# Shaping a nanobody against a Rhodanobacter DUF2188 protein

The starting design is a 119-residue nanobody (VHH) modelled against a DUF2188 domain-containing protein from an unclassified Rhodanobacter, possibly just one domain of it.

Target: MSVVFTIKEESNGLWGVYRDCELLIKQLTAAAAIKDGRELARLIHGQSGEAVTVALETPYSSILLARYAKPAPMLKLVAA

Starting nanobody: QVKLQESGGGLVQPGESLTLSCAVSVRDFINVGEGWYRQAPGKQREMVASITLGGSTNYLDSVKGRFTVSRDNTKNTVKLQMNSLKPEDTAIYYCNAELIPNLILEDYWGQGTQVTVSS

The predicted pose of the binder on its target:
Amino acid sequence: MSVVFTIKEESNGLWGVYRDCELLIKQLTAAAAIKDGRELARLIHGQSGEAVTVALETPYSSILLARYAKPAPMLKLVAA
Amino acid sequence: QVKLQESGGGLVQPGESLTLSCAVSVRDFINVGEGWYRQAPGKQREMVASITLGGSTNYLDSVKGRFTVSRDNTKNTVKLQMNSLKPEDTAIYYCNAELIPNLILEDYWGQGTQVTVSS
């Protein structure tokens, strides 16, 4: 399963970091929301191992800011 | 297990200062923000100060310029420096942490610490 965080402007001109429809971090400047959203994504990916993306949402477009892929499975590296 | 423990409350005179601390003991949870709330007798609990994962802060208007929230990186604590205290600041102060234990945002609360500013 992949995790998607979305950075969106709220109706009051401030920005938030969302997962689905849930507001996780609020009352941010755009720059702070980008910073916090990217850091949260990095931490979630590091903790859970899930694939994580962060997108900036505007009324007109969705801009990918970061993508963290699932780590490769641990492989048995000793051949004999 | 999540444990929040406030300390630093007490009785002071107007104009004095206090520092509240909240020790946040978590395992394998991501902390997306901490805050301080207060509740006076007969009143609703209100947010006083908050600090996000990236360090952005917000304050109740009546405490701006007097209170400062910060995070102590060495002790995994969040602090509230309260200066120029007034009788109206008298309340039980609660530490809050917003954590993501299973990819779901959950609020956790301390038991509260009493701050009393004499009149």

Residues are numbered sequentially along each chain, not by an antibody scheme. The nanobody lies across a target helix and the neighbouring strands. In CDR1, Asp28 makes a backbone hydrogen bond to the target's Gln47, Ile30 rests against the helix, and Val32 meets target Ile25 and Leu40. In CDR2, Thr52 and the Gly54 backbone hydrogen-bond to target Asp36, while Leu53 covers target Glu39, Leu40 and Leu43. In CDR3, Leu103 reaches target Arg19 and Ile44, and Leu105 lies on target Leu24.

All structures and mutation effects here are computed predictions, not measurements. Each round mutates the best design so far, called the reference, and is compared with it.

## Round 1

Are I100L and L105F tolerated without loss of affinity?

Prediction: No, affinity is lost. In the reference, CDR3's Ile100 grazes target Leu24, Leu40 and Ile44, and Leu105 sits against target Leu24. The variant has no reliable pose. Both mutations stay hydrophobic, so shape may be the problem, but their effects cannot be separated.

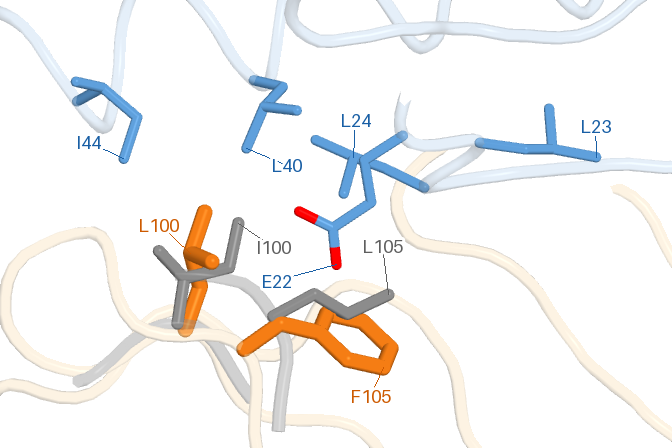
I100L and L105F near target Leu24, Leu40 and Ile44, with old side chains gray, new ones orange and target residues blue. Dashes in these pictures mark polar contacts in a single prediction; only those that persist from model to model count as bonds in the text.

## Round 2

Does E98D improve recognition of the target?

Prediction: No, recognition worsens. Glu98 in CDR3 has no lasting target contact, yet shortening it by one carbon while keeping its charge leaves the pose uncertain. The contacts do not explain why.

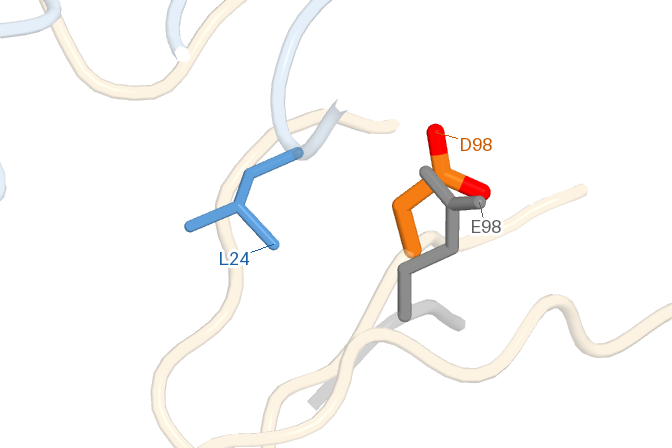
E98D beside target Leu24.

## Round 3

How would binding shift if the nanobody took on N58R and L105F?

Prediction: It would likely weaken. CDR2's Asn58 only brushes target Lys26 and Gln27, and the variant cannot be placed with confidence. L105F recurs from round 1, suggesting that a rigid ring suits target Leu24 less well than leucine, though it is never tested alone.

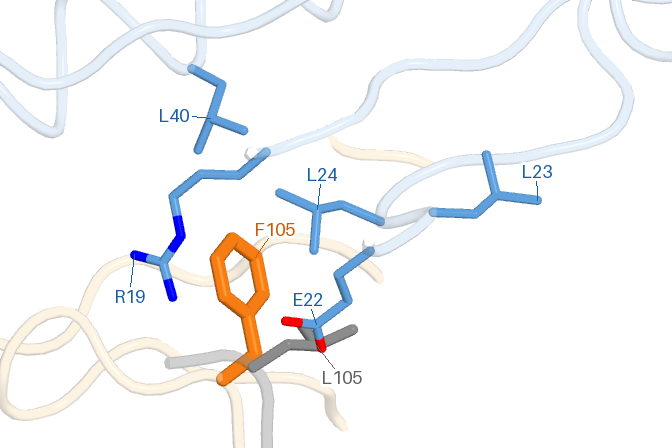
L105F near target Glu22, Leu23 and Leu24.

## Round 4

F29A, L53I, L103S and L105A: good idea or bad idea for binding?

Prediction: Bad idea; binding drops, and the pose is unresolved. Phe29 hardly meets target Gln47, but the three leucines supply hydrophobic contact with helix and strand. Trimming those at 103 and 105 plausibly leaves target Ile44 and Leu24 less covered.

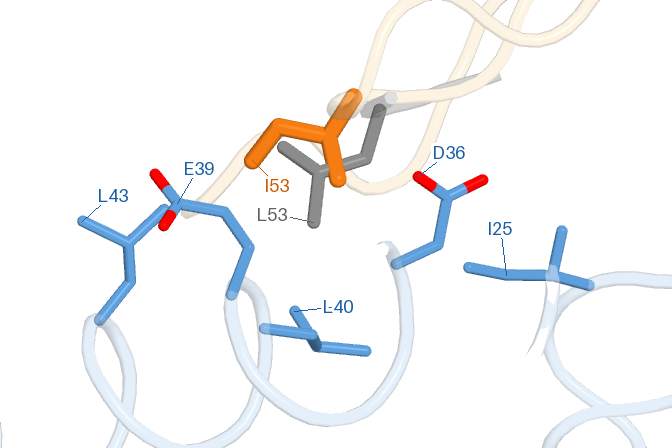
L53I near target Glu39, Leu40 and Leu43.

## Round 5

Can the nanobody accept S56G, L103H, I104L and L105Y without losing affinity?

Prediction: No, affinity falls sharply, with no dependable pose. Ser56 and Ile104 are marginal contacts in the reference. The larger chemical change puts polar rings where Leu103 and Leu105 meet target Ile44 and Leu24, which may disturb that packing.

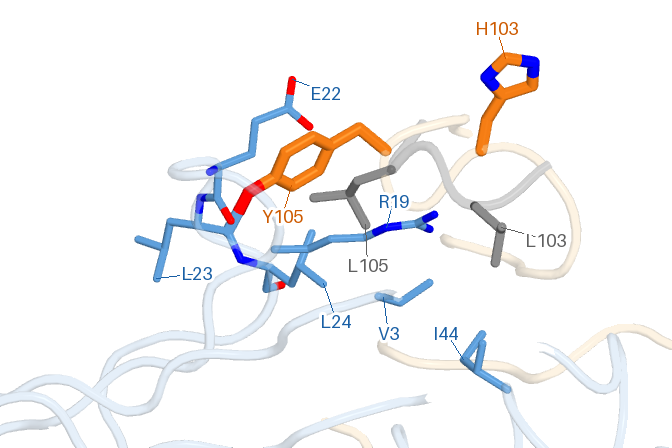
L105Y and L103H near target Arg19, Leu24 and Ile44.

## Round 6

Does E34M give better recognition of the target?

Prediction: Yes, recognition improves greatly, and this variant becomes the reference. Neither glutamate nor methionine at this CDR1 position keeps steady contact with the target, and the Leu103 backbone even loses its hydrogen bond to target Arg19. The contacts therefore do not explain the gain. Replacing a charge with a flexible nonpolar chain may help the nanobody's own loops settle.

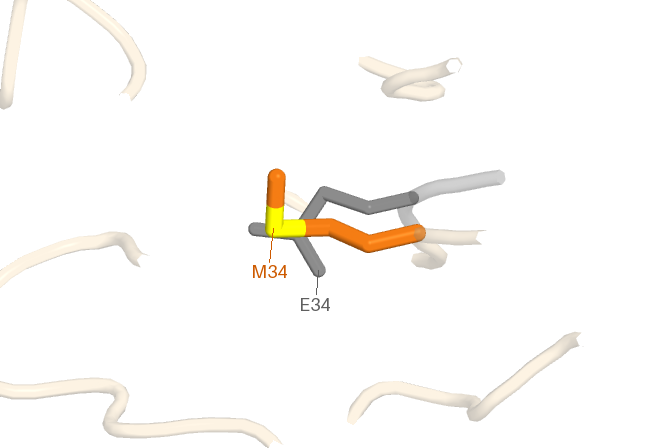
E34M, with no target residue close enough to be drawn.

## Round 7

What would L53I and G54P do to binding?

Prediction: It would probably weaken a great deal. In the reference, Leu53 lies along the helix and the Gly54 backbone hydrogen-bonds to target Lys35 and Asp36. The variant finds no trustworthy pose. Proline lacks a backbone NH and restricts the turn, so it could disrupt that bonding.

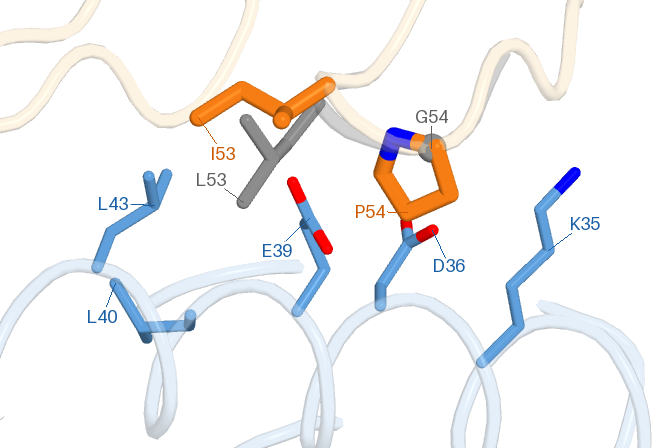
L53I and G54P, laid onto the earlier design's pose, near target Lys35, Asp36 and Leu43.

## Round 8

Are L53I, G54A, N58D and L105K a good idea for binding?

Prediction: No, binding drops steeply. Ile53 keeps leucine's helix contacts and adds target Asp36. Ala54 touches target Lys35 and Asp36 but keeps the backbone bond only to Asp36. Asp58 loses a faint contact with target Gln27. Lys105 still lies on target Leu24 and hydrogen-bonds to its backbone, but the bond to target Glu22 disappears. The lost backbone bonds may matter, though no single cause stands out.

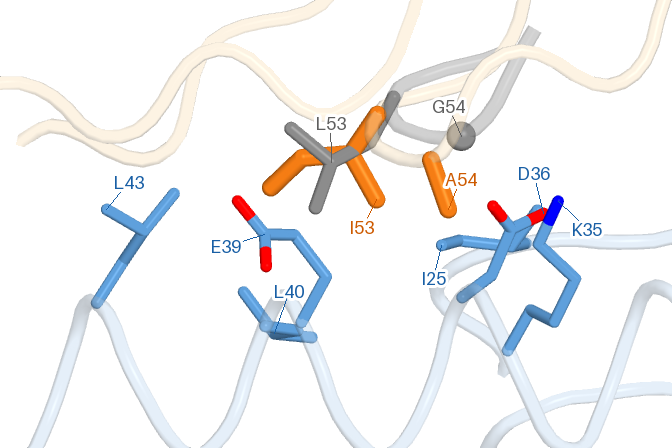
L53I and G54A near target Lys35, Asp36, Glu39 and Leu40.

## Round 9

Does affinity hold up under G54F and N58R?

Prediction: Yes, and it even improves, making this the new reference. Phe54 keeps a backbone bond to target Lys35, gives up the one to Asp36, and spreads its ring over target Ile25, Asp36, Glu39 and Leu40. Arg58 reaches further than asparagine, lying against target Gln27 and hydrogen-bonding to its backbone.

Nearby, Ser56 gains a hydrogen bond to target Asp36, Glu98 a salt bridge to target Lys26, and Ile100 firmer contact with target Leu24. Leu53 leaves target Glu39 and Leu40, and Asp28 loses its bond to target Gln47. The ring seems to take over Leu53's job, but credit belongs to the pair of mutations.

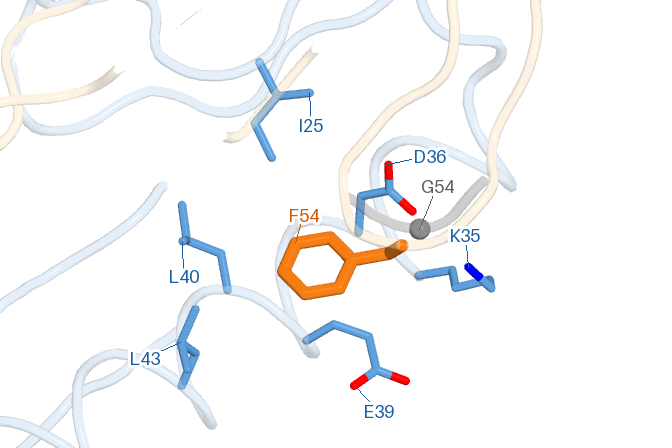
G54F near target Ile25, Asp36, Glu39 and Leu40.

## Round 10

Do S56T and I100W sharpen recognition of the target?

Prediction: No, recognition becomes much worse and the pose is uncertain. Ser56 bonds to target Asp36, and Ile100 fits against target Leu24 and Leu40. Threonine keeps the hydroxyl but adds a branch, while tryptophan is far bulkier than isoleucine, so either could crowd its site.

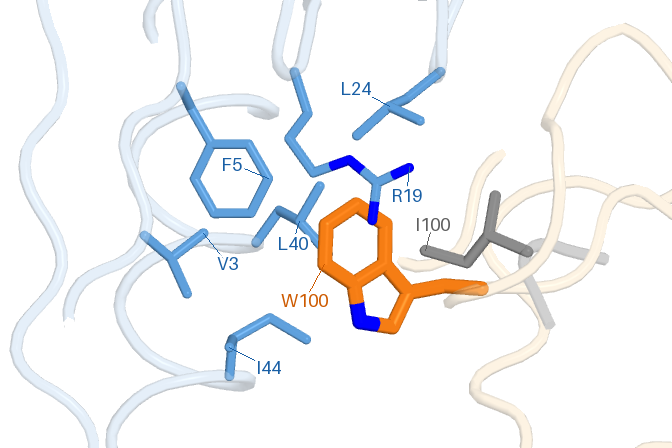
I100W near target Leu24, Leu40 and Ile44.

## Round 11

How would binding respond to L53F, E98Q, I100P and N102D?

Prediction: It would likely weaken severely, with no reliable placement. Leu53 and Asn102 only skim the target here. Glutamine cannot preserve Glu98's salt bridge to target Lys26, and proline may bend CDR3 away from target Leu24 and Leu40.

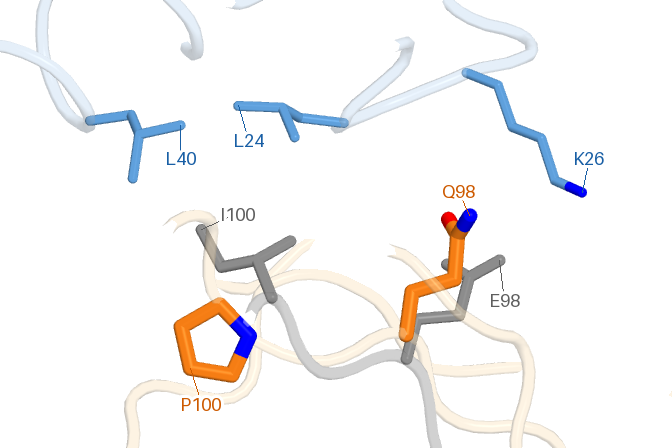
E98Q and I100P near target Leu24, Lys26 and Leu40.

## Round 12

S56N, R58S, E98I and I100V: good or bad for binding?

Prediction: Bad; binding falls a long way, and no clear pose emerges. The replaced residues all engage the target, at Asp36, Gln27, Lys26 and the Leu24 patch respectively. Serine lacks arginine's reach, isoleucine has no charge and valine offers less surface, so several losses may add up.

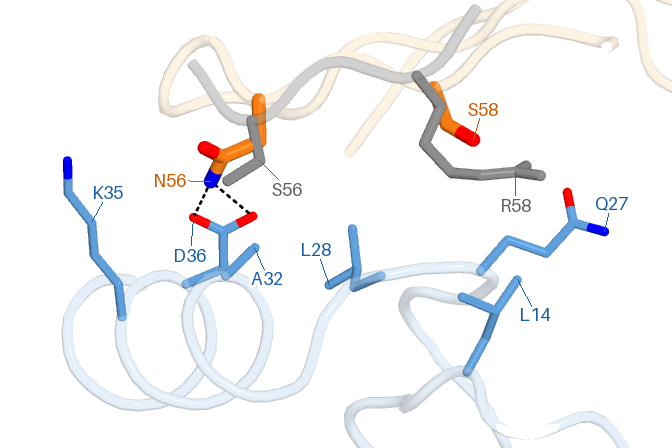
S56N and R58S near target Gln27, Leu28 and Asp36.

## Round 13

Are V32L, G33T, I100L and L103D tolerated with affinity intact?

Prediction: Yes, and affinity rises, so this variant becomes the reference. Leu32 extends valine's contact with target Ile25 to Leu24 and Leu40. Asp103 trades leucine's packing against target Arg19 and Ile44 for a salt bridge and backbone bond to Arg19. Leu100 keeps target Leu24 but leaves Leu40, and position 33 still has no steady contact.

Ser56 now meets target Leu28 and the Leu105 backbone bonds to target Glu22, while Thr52 and Phe54 release target Ile25. Fuller packing and charge pairing are plausible causes, though neither is isolated. I100L also appears in round 1, showing how little a combined result says about one member.

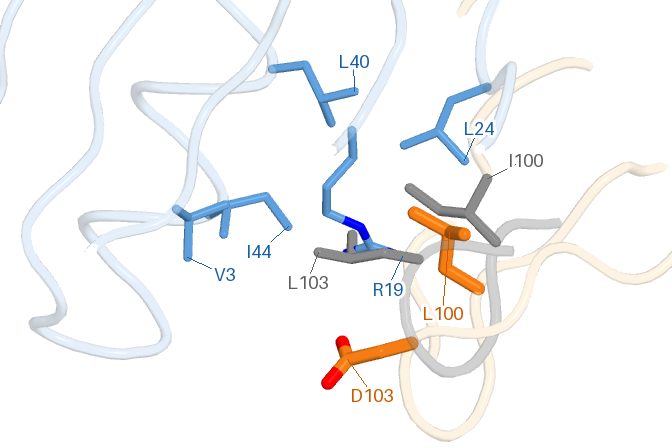
L103D and I100L near target Arg19, Leu24 and Ile44.

## Round 14

Is the target recognized better with F54V and R58A?

Prediction: No, recognition is far poorer, without a dependable pose. Phe54 covers target Asp36, Glu39 and Leu40, and Arg58 engages target Gln27 and Leu28. The shorter replacements probably cannot span these surfaces, consistent with round 9.

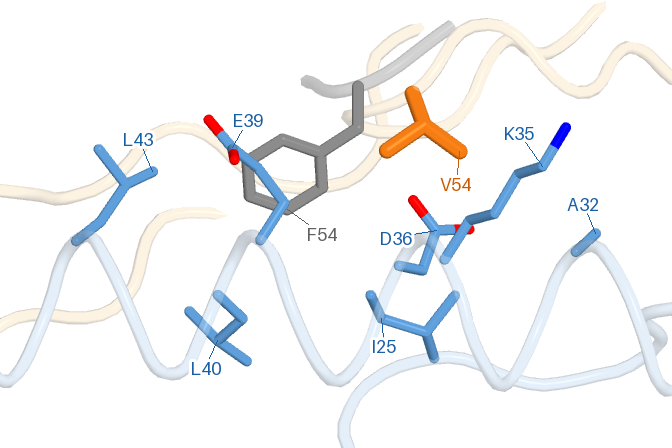
F54V near target Asp36, Glu39 and Leu40.

## Round 15

Which way would binding move with T52V and L105P?

Prediction: It would probably weaken markedly. Val52 touches target Ile25 but lacks the hydroxyl that bonds threonine to target Asp36. Pro105 rests against target Glu22 and Leu24 but loses the backbone bond to Glu22. Asp103 adds packing against target Arg19, while Ser56 leaves target Leu28. The new packing apparently cannot replace the hydrogen bonds.

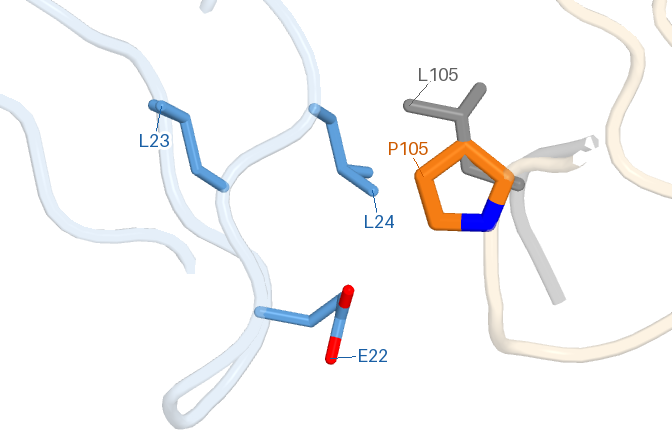
L105P beside target Glu22, Leu23 and Leu24.

## Round 16

Would F54T, E98F, D103P and I104L be a good idea for binding?

Prediction: No, binding drops heavily and the pose is unresolved. Glu98 and Ile104 make only glancing contacts in this reference. Losing Phe54's ring on the helix and Asp103's charge beside target Arg19 seems the likelier explanation.

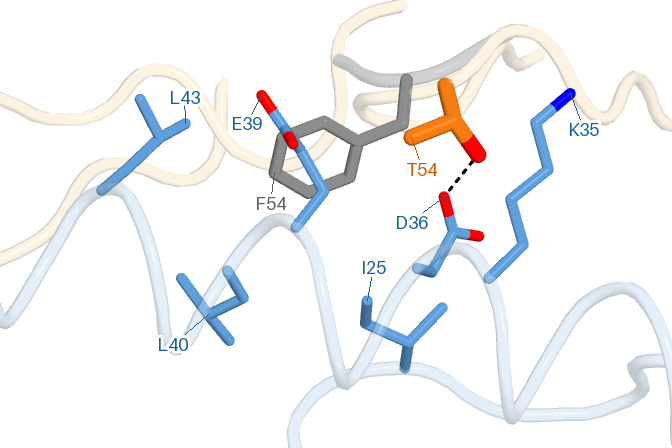
F54T near target Lys35, Asp36, Glu39 and Leu40.

## Round 17

Does affinity survive L53N, F54D, L100I and L105I?

Prediction: No, the loss is large, with no trustworthy pose. Leu53 only grazes target Leu43, but aspartate in place of Phe54 could be repelled by target Asp36 and Glu39. The isoleucines also reshape the side chains that meet target Leu24.

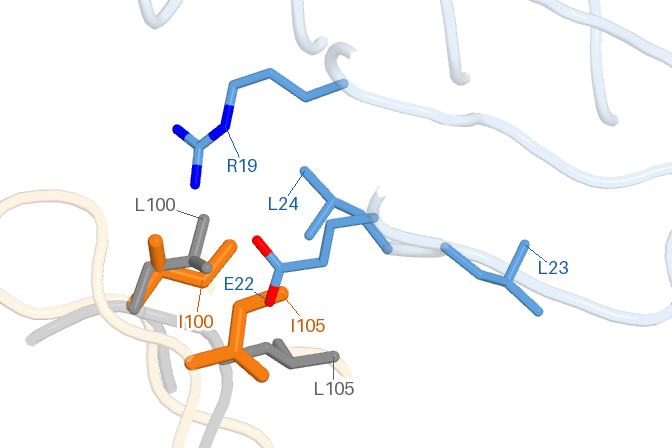
L105I and L100I, laid onto the earlier design's pose, near target Glu22 and Leu24.

## Round 18

Does L32F improve recognition of the target?

Prediction: No, recognition worsens greatly, and the variant cannot be placed reliably. Leu32 nestles among target Leu24, Ile25 and Leu40. As the only mutation, phenylalanine accounts for the loss, probably because its ring is too large or rigid for a site that accepts valine and leucine.

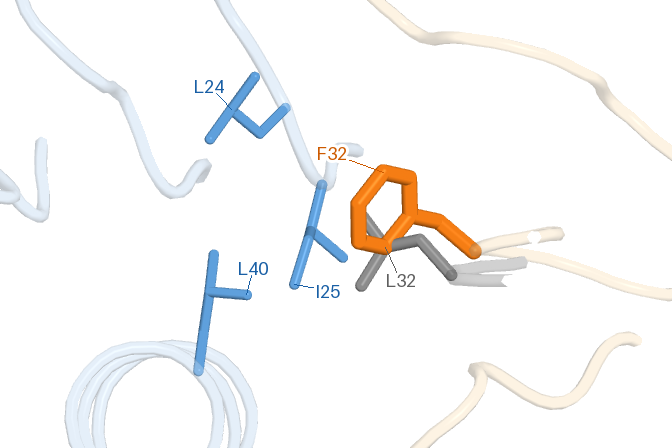
L32F near target Leu24, Ile25 and Leu40.

## What this target wants from a binder

The best design comes from round 13 and carries V32L, G33T, E34M, G54F, N58R, I100L and L103D. It has a confidently modelled interface and is predicted to bind far better than the start.

Final nanobody: QVKLQESGGGLVQPGESLTLSCAVSVRDFINLTMGWYRQAPGKQREMVASITLFGSTRYLDSVKGRFTVSRDNTKNTVKLQMNSLKPEDTAIYYCNAELLPNDILEDYWGQGTQVTVSS

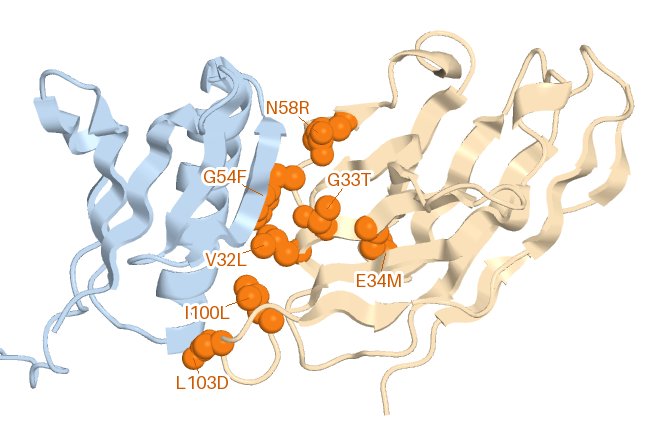
The final complex, with the target pale blue, the nanobody pale orange and side chains that differ from the start as orange spheres.

The predictions favor aliphatic side chains on the target's hydrophobic surfaces: Leu32 among target Leu24, Ile25 and Leu40, Leu100 and Leu105 on target Leu24, and Ile30 against target Leu43 and Gln47. An aromatic ring suits position 54, across the helix.

Around that packing, they favor small hydroxyl residues at 52 and 56 for target Asp36, a long arginine at 58 for the target's Gln27 backbone, and an acid at 103 for target Arg19. The backbone bonds from 54 to target Lys35 and from 105 to target Glu22 appear worth keeping. Methionine at 34 gives the clearest single gain despite having no steady target contact.

The predictions argue against phenylalanine at 32 and, in the starting design, aspartate at 98, each tested alone. Less certainly, because these come only in combinations, they disfavor prolines in the contact loops, rings at 100 or 105, and replacing Phe54 or Arg58 with short side chains.